The target is a DUF2325 domain-containing protein from *Sandaracinus amylolyticus*, or possibly one domain of it.

Target sequence: MRLALIGGISRSADTYRKLAGDMGHALEVHDGEVGGRGSVGLRSVIARADVVLVLTDVNSHGAVGIARREAREAGKPAVLLRRCGLARLRALLETL

Starting nanobody, numbered sequentially along the chain: EVQLVESGGGLVQAGGSLRLSCVASGISISDNHMAWYRQPPGNERDWVATIFPEHSIYADSVKGRFTVSRDNAKNTLYLQMNSLEPEDTATYYCWDQDNGIWGQGTLVTVSS

Predicted starting complex, target first:
């Protein structure tokens, strides 16, 4: 299935994408920026996803709120996560 | 015509249990991403649980208390709700994520 990771850092993104791909999923990473064209990109990423993962420790409260609202409006589950490293991402993907 | 019809709501005491049903007609739900949402009085609609063909995921507020399931022979989605709390009071909606179809909702009221 397709997942959106909101608030992921770019230097780890390829590693996270590879882990998801090895488990039969597709992961799209968005940095959580919502100003200007960022909100258009966020909405598009959420629209493509089956599940939205929102990192609460790296996004502002406003950015978390916007991501949750966009997921709700698109009818997509939004899972809030704190500190999501590779081990935690693997554990989550095993439950999907 | 395609419809999702929820039932099983009602008044229950805190600590109690209810099972909600969502019967689909005009479509098969067996391979669909199906979900439950709830709207507390005066608040926005919140995600509760989603069932995929092989797996289910839950909002943190309901993990361990609620279970989503389906019966493909009856084309019916279920939500088993245990250890109910007053904060679970809401109208519960069935959602077909693949077809973009909502049910009409069923009211659950949890009294202390």
């Amino acid at each position: 299935m397709r997942l959106a990771l909101i608030g992921g850092i770019s230097r780890s993104a390829d590693t996270y994408r590879k882990l998801a791909g090895d488990m039969g999923h597709a992961l799209e990473v968005h940095d959580g920026e919502v100003g200007g064209r960022g909100s258009v990109g966020l909405r598009s990423v959420i629209a493509r996803a089956d599940v939205v993962l929102v990192l609460t420790d790296v996004n502002s409260h406003g950015a978390v709120g916007i991501a949750r609202r966009e997921a709700r409006e698109a009818g997509k589950p939004a899972v809030l996560l704190r500190r999501c490293g590779l081990a935690r991402l693997r554990a989550l993907l095993e439950t999907l | 015509e395609v419809q999702l019809v929820e039932s099983g709501g009602g008044l229950v005491q805190a600590g109690g249990s209810l099972r909600l049903s969502c019967v689909a007609s005009g479509i098969s739900i067996s391979d669909n991403h199906m979900a439950w949402y709830r709207q507390p009085p005066g608040n926005e609609r919140d995600w509760v649980a989603t069932i995929f063909p092989e797996h289910s995921i839950y909002a943190d507020s309901v993990k361990g208390r609620f279970t989503v399931s389906r019966d493909n022979a009856k084309n019916t989605l279920y939500l088993q709700m245990n250890s109910l709390e007053p904060e679970d009071t809401a109208t519960y909606y069935c959602w077909d994520q693949d077809n973009g179809i909502w049910g009409q909702g069923t009211l659950v009221t949890v009294s202390s």

No affinity measurements support what follows; structures and binding outcomes alike are computed predictions.

## Variant 1

Variant T50S+F52W+Q97R is predicted to be strongly affinity-lowering relative to the starting design. In that design, F52 of CDR2 rests against target M1 and V51, while T50 grazes target P77. In CDR3, Q97 hydrogen-bonds to the backbone of target D50 and lies along target K76. The variant has no reliable binding orientation. Tryptophan may crowd its site, or arginine may be repelled by the lysine, but the effects cannot be separated.

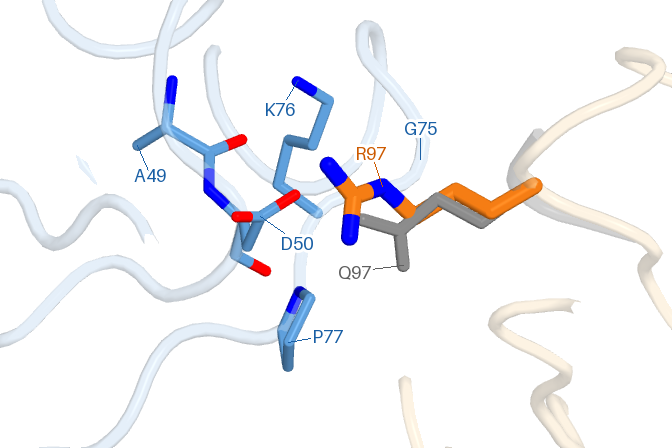
Q97R laid onto the earlier pose near target D50 and K76, with the old side chain gray, the new one orange and target residues blue. In every panel, a dashed line is a polar contact in that particular model; the description keeps to bonds found in a majority of the models.

## Variant 2

With H33R+F52L+H55Y, predicted binding suffers severely. Binder H33, in CDR1, ordinarily touches target D50, while H55, in CDR2, lies against target T95 and L96 and hydrogen-bonds to the latter's backbone. Arginine might seem a natural partner for the aspartate, but no dependable complex emerges, and the starting sequence remains the working design.

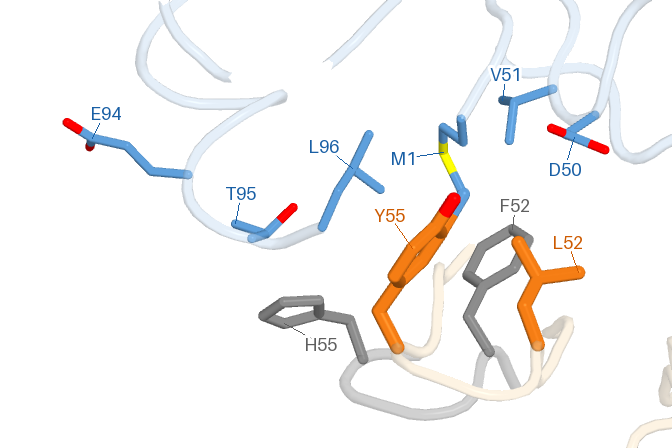
H55Y and F52L near target M1, V51, T95 and L96.

## Variant 3

After E54K+S56A, the binder is predicted to bind more tightly, and this variant becomes the working design. Neither CDR2 position holds a persistent contact before or after substitution, but nearby F52 now also reaches target L96. The benefit may therefore be indirect, arising from a shift in the loop or its altered charge.

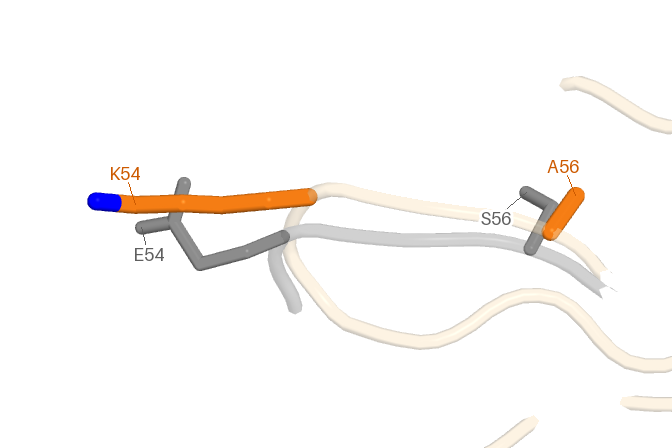
S56A and E54K, with no target residue close enough to be drawn.

## Variant 4

For the binder carrying H33M+T50I+Q97W, the modelled association is heavily disfavored relative to the working design. The original residues meet target D50, P77 and K76, and the variant cannot be placed with confidence. All the replacements are more hydrophobic, which may be a poor match for the charged parts of this surface.

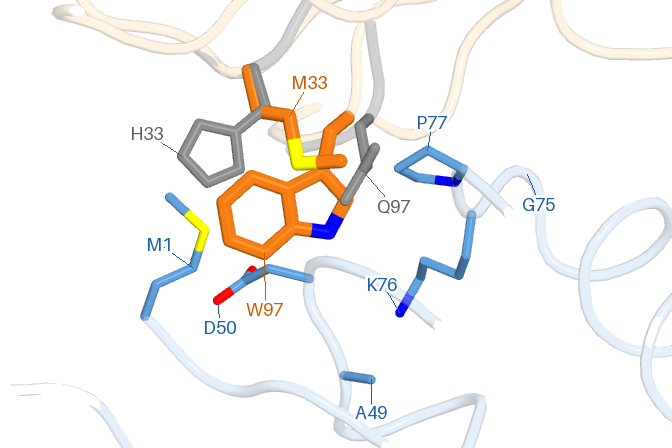
Q97W and H33M laid onto the earlier pose near target D50 and K76.

## Variant 5

Introducing T50P+F52M+W95Y is expected to lower binding sharply. In the working design, W95 of CDR3 covers target G75 and hydrogen-bonds to its backbone, and F52 sits among target M1, V51 and L96. The model finds no settled arrangement for the variant. Loss of either ring system could be responsible, as could proline distorting the binder strand facing target P77.

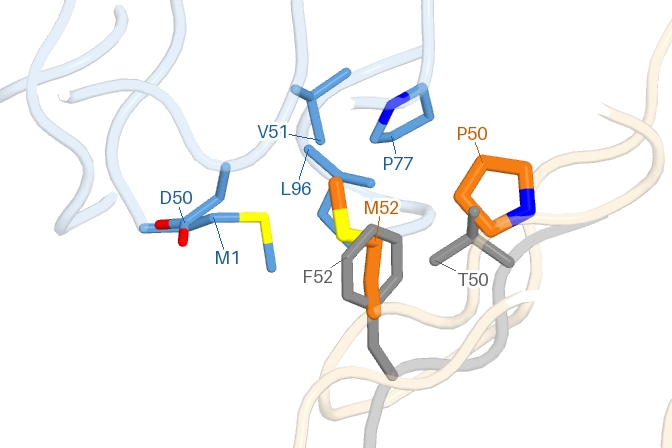
F52M and T50P laid onto the earlier pose near target M1, V51, P77 and L96.

## Variant 6

Variant F52Y+W95Y is classed as strongly affinity-lowering in the prediction. Both positions stay aromatic, yet no credible complex results. Tyrosine at binder position 52 would bring a hydroxyl toward nonpolar side chains, and at 95 it may not reproduce the indole's fit over target G75.

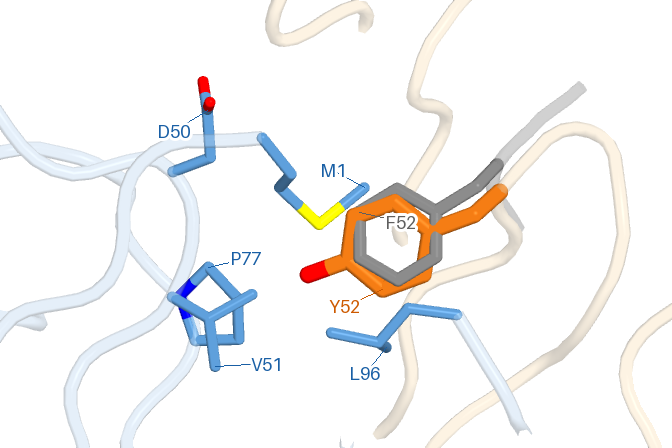
F52Y near target M1, V51 and L96.

## Variant 7

In the case of H33S+T50M+I57V, computed binding deteriorates greatly. Binder I57, in CDR2, normally lies against target V51 and P77. The substitutions shorten it and the side chain facing target D50, while lengthening another beside P77. With the variant's placement unresolved, the contacts cannot identify the cause.

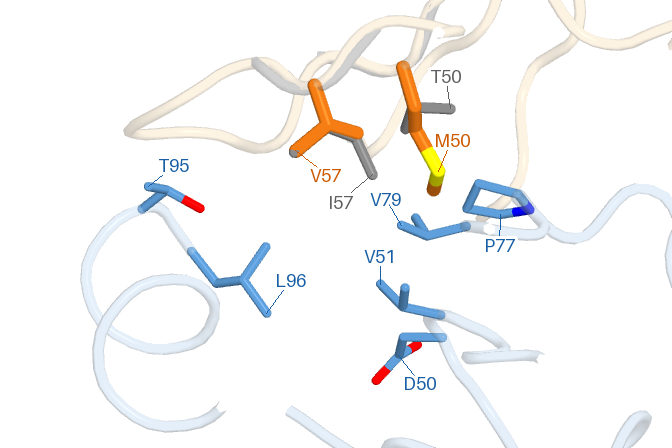
I57V and T50M laid onto the earlier pose near target V51, P77 and V79.

## Variant 8

After T50V+H55G, the binder is expected to bind much more tightly, and both substitutions are carried forward. Binder V50, similar in shape to threonine, keeps the contact with target P77, whereas G55 only brushes T95 and L96. Elsewhere, binder H33 gains a hydrogen bond to target D50, framework D46 a salt bridge to target R68, and framework W47 a hydrogen bond to the backbone of target A78. Removing the histidine ring may let the binder seat better, although valine could also contribute.

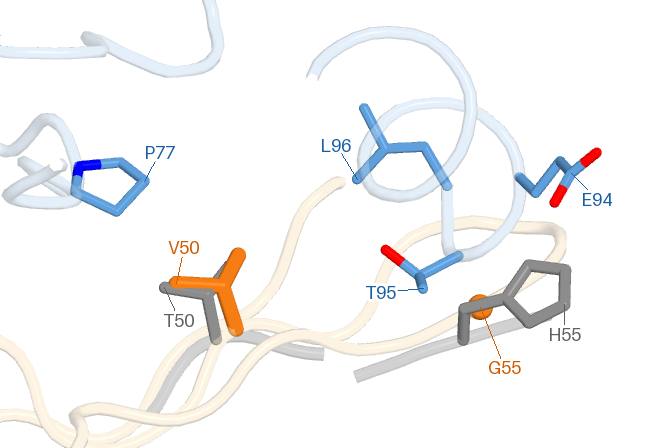
H55G and T50V near target P77, T95 and L96.

## Variant 9

For the binder carrying N32D+H33P+V50T+G100R, the predicted association is favored over the working design, which it replaces. Binder P33 gives up histidine's bond to target D50 and instead meets the nonpolar M1. In CDR3, R100 reaches the backbone of target A74 with a hydrogen bond, where glycine had no lasting contact. The restored T50 only skims target P77, and position 32 stays out of contact.

Binder K54 now leans on target L96, and G55 forms a main-chain hydrogen bond with target T95. These gains apparently outweigh the loss of the D46 salt bridge and the W47 hydrogen bond.

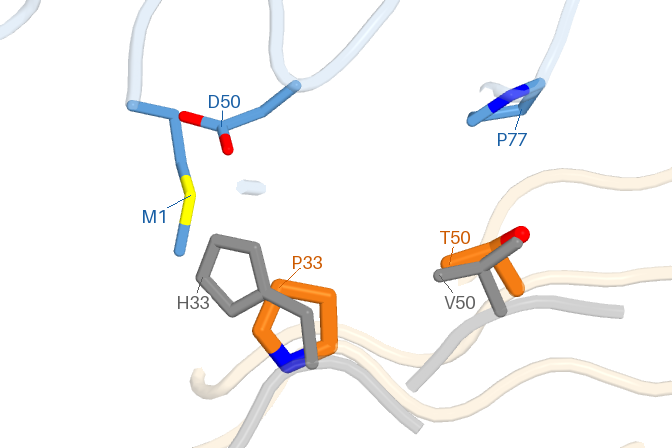
H33P and V50T near target M1, D50 and P77.

## Variant 10

Introducing G55L+R100Y is predicted to reduce binding drastically. Both original residues hydrogen-bond to the target backbone, at T95 and A74 respectively, and the variant has no well-defined binding mode. Leucine may obstruct the close approach of CDR2, and tyrosine lacks arginine's flexible reach.

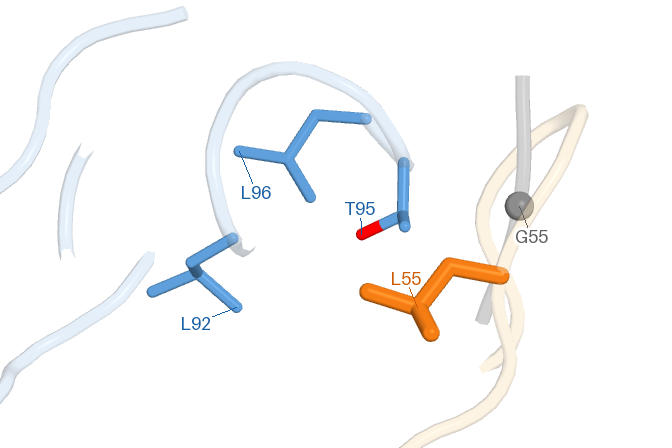
G55L near target L92, T95 and L96.

## Variant 11

Variant S28T+I57V+D98W is predicted to be affinity-enhancing and becomes the working design. In CDR3, D98 had placed a negative charge close to target D50. Tryptophan removes that likely repulsion, hydrogen-bonds to D50 and lies against target M1. Binder V57 trades target V51 and P77 for V79, which W47 no longer touches, while position 28 in CDR1 remains uninvolved.

In CDR2, T50 closes on target P77, P53 reaches target L96, and K54 gains a main-chain bond to target T95. W98 offers the clearest chemical explanation, though its effect is not isolated. I57V also appeared in variant 7, so that failure does not reflect a general intolerance of valine here.

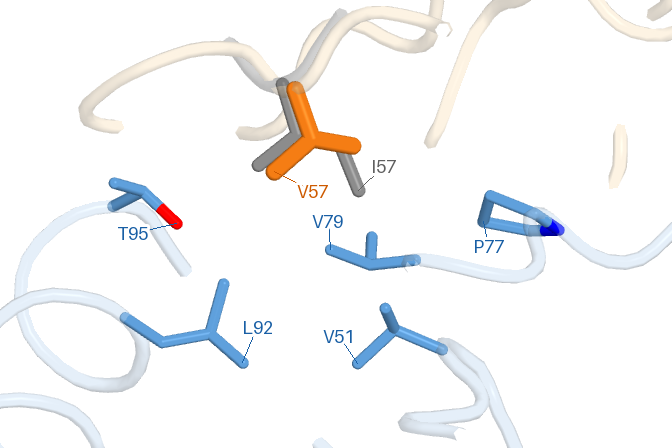
I57V near target V51, P77 and V79.

## Variant 12

With P53R+G55S, modelled binding falls steeply. Binder P53 spans target M1 and L96, and G55 bonds to the backbone of target T95; the variant yields no trustworthy complex. Proline's rigidity and glycine's conformational freedom may together shape this turn, and arginine is an unlikely partner for the nonpolar side chains opposite.

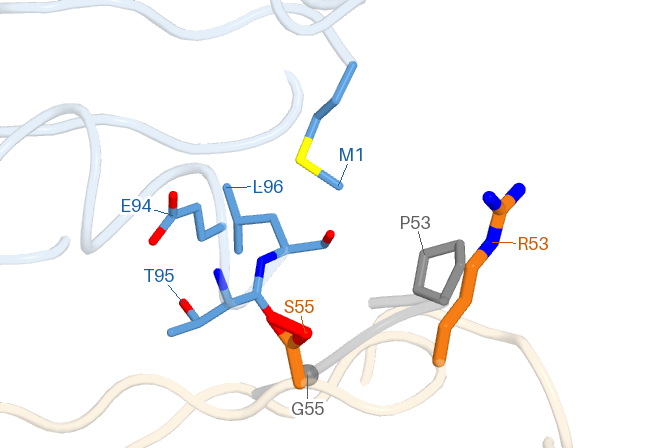
P53R and G55S near target M1, T95 and L96.

## Variant 13

After P33V+F52L, the binder is predicted to bind far more loosely. Both original residues touch target M1, with F52 also reaching V51 and L96. Although the replacements are nonpolar, their placement on the target is uncertain, suggesting that shape matters here as well as hydrophobicity.

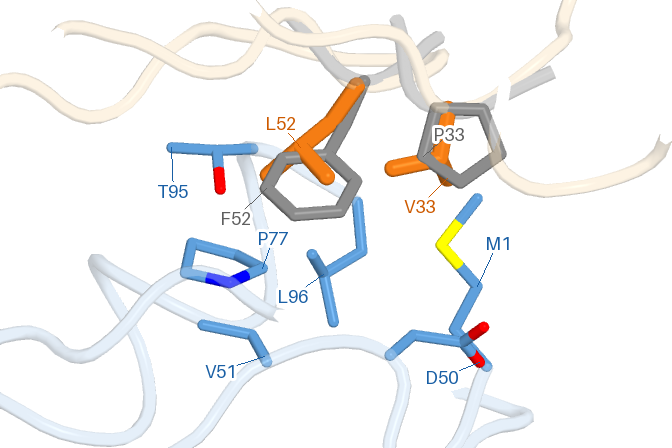
F52L and P33V laid onto the earlier pose near target M1, V51 and L96.

## Variant 14

For the binder carrying T50G+F52Y+K54R+G55R, the computed association is strongly disfavored. These substitutions rework the CDR2 residues that meet target P77, the M1/V51/L96 cluster and the T95 backbone. No convincing orientation survives, and even the conservative K54R cannot be judged separately.

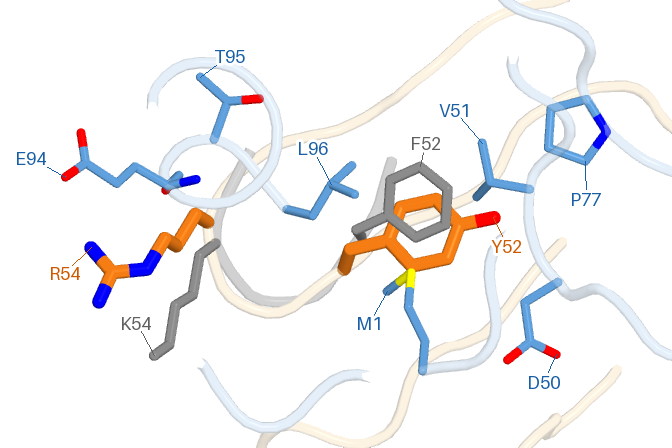
F52Y and K54R near target M1, V51, T95 and L96.

## Variant 15

Introducing D31Y+G55L+V57Y+R100P is expected to weaken binding greatly. Binder D31, in CDR1, has only marginal contact with target M1, but the other positions engage target T95, V79 and A74. The complex is left undetermined. Added bulk in CDR2 may crowd the interface, and proline cannot donate a hydrogen bond as arginine does.

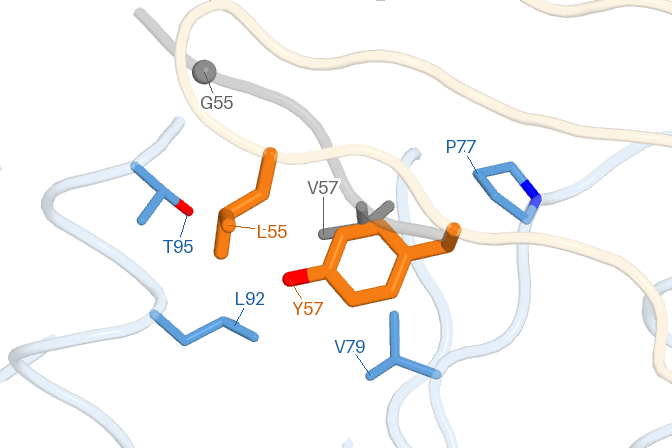
V57Y and G55L near target V79, L92 and T95.

## Variant 16

Variant F52M+G55N+W95H is modelled as strongly affinity-lowering, with no reliable geometry of binding. Methionine removes the ring beside target M1, V51 and L96, asparagine adds a side chain beside target T95, and histidine offers less surface to cover target G75. Any of these could account for the result.

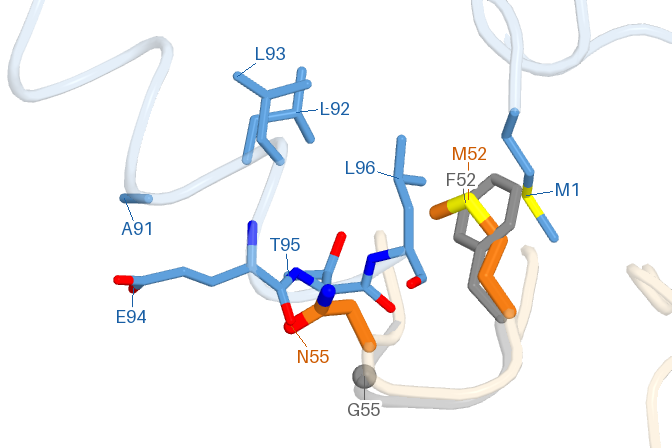
F52M and G55N laid onto the earlier pose near target M1, T95 and L96.

## Variant 17

On the matter of T28S+D31G+P33N+W98T, predicted binding suffers, although a complex is still obtained. Binder T98 loses tryptophan's contacts with target M1 and D50, N33 only grazes those residues, and positions 28 and 31 make no sustained contact. Binder P53 also parts from target M1 and L96, and K54 loses its backbone bond to target T95. Enclosing M1 may thus help to hold CDR2 in place.

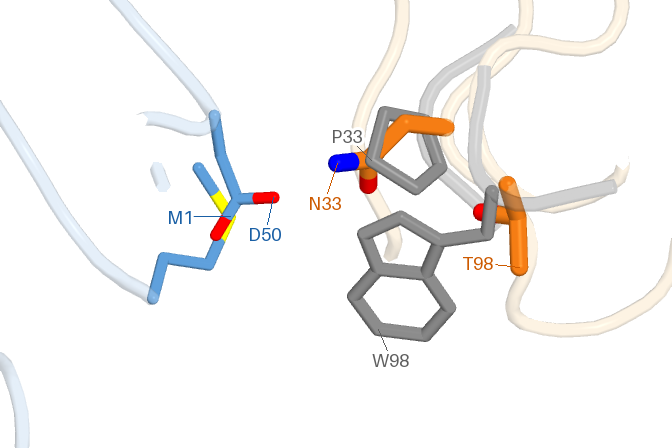
W98T and P33N near target M1 and D50.

## Variant 18

After F52H+R100W, the binder is expected to bind much more weakly, and the model cannot position it reliably. Histidine puts a smaller, polar ring among target M1, V51 and L96, while tryptophan may be unable to replace arginine's bond to target A74. Every replacement of F52 accompanies a large predicted loss, though always alongside other substitutions.

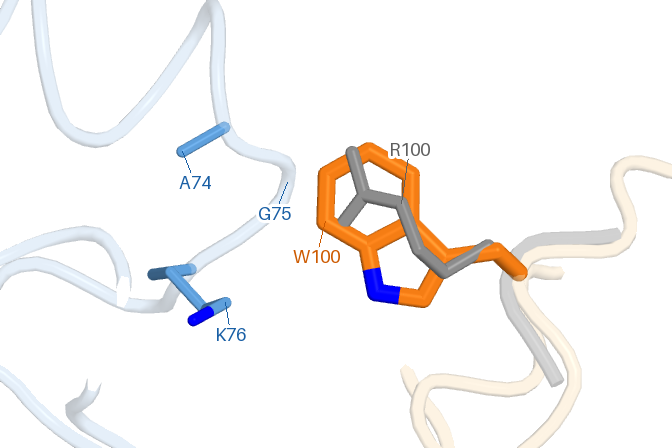
R100W laid onto the earlier pose near target A74, G75 and K76.

## Variant 19

For the binder carrying T50V+P53V, the predicted association is far less favorable than for the working design. The original residues meet target P77, M1 and L96, and the variant has no dependable placement. Because V50 is accommodated in variant 8, suspicion falls on the loss of P53, although the surrounding sequence has since changed.

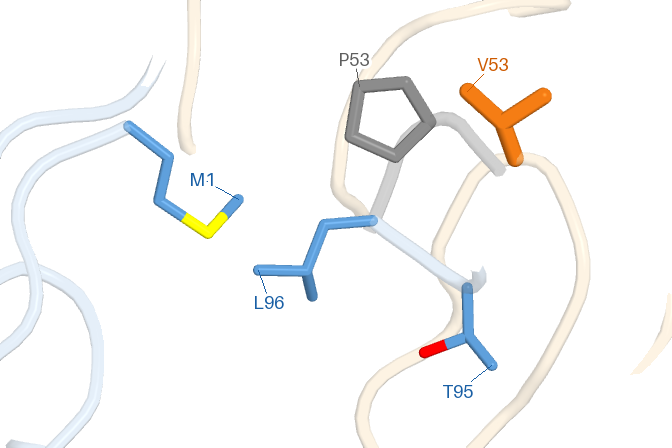
P53V near target M1, T95 and L96.

## What the predictions favor

The best design overall is variant 11, with a confidently modelled interface and much stronger predicted binding than the start. It carries S28T+N32D+H33P+E54K+H55G+S56A+I57V+D98W+G100R.

Final sequence: EVQLVESGGGLVQAGGSLRLSCVASGITISDDPMAWYRQPPGNERDWVATIFPKGAVYADSVKGRFTVSRDNAKNTLYLQMNSLEPEDTATYYCWDQWNRIWGQGTLVTVSS

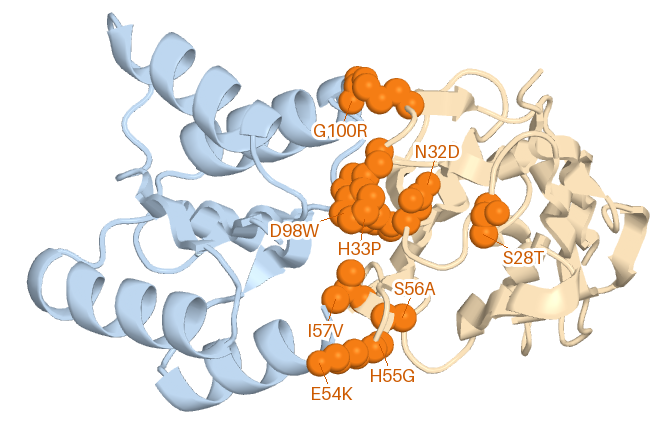
The final complex, with the target pale blue, the binder pale orange and side chains that differ from the start shown as orange spheres.

The predictions favor compact nonpolar rings around target M1, V51 and L96, supplied by binder F52, P53 and P33. At binder position 98, they favor tryptophan, which both covers target M1 and hydrogen-bonds to D50. Glycine at 55 suits a close approach in which it and K54 bond to the backbone of target T95. Modest branched side chains fit nearby: threonine or valine at 50 against target P77, and valine or isoleucine at 57.

The target loop around G75 offers backbone hydrogen bonds. Binder Y37 and W95 engage G75, R100 reaches A74, and Q97 lies along K76 while bonding to the backbone of target D50. Framework W47 covers target P77 and A78, and E44 supplies an acidic partner for target R72; these framework residues are never varied.

The predictions argue against an acidic residue at binder position 98, against replacing F52, P53 or W95, and against restoring a side chain at 55 once the backbone bonds have formed. Because every variant combines substitutions, these preferences remain inferences about individual positions.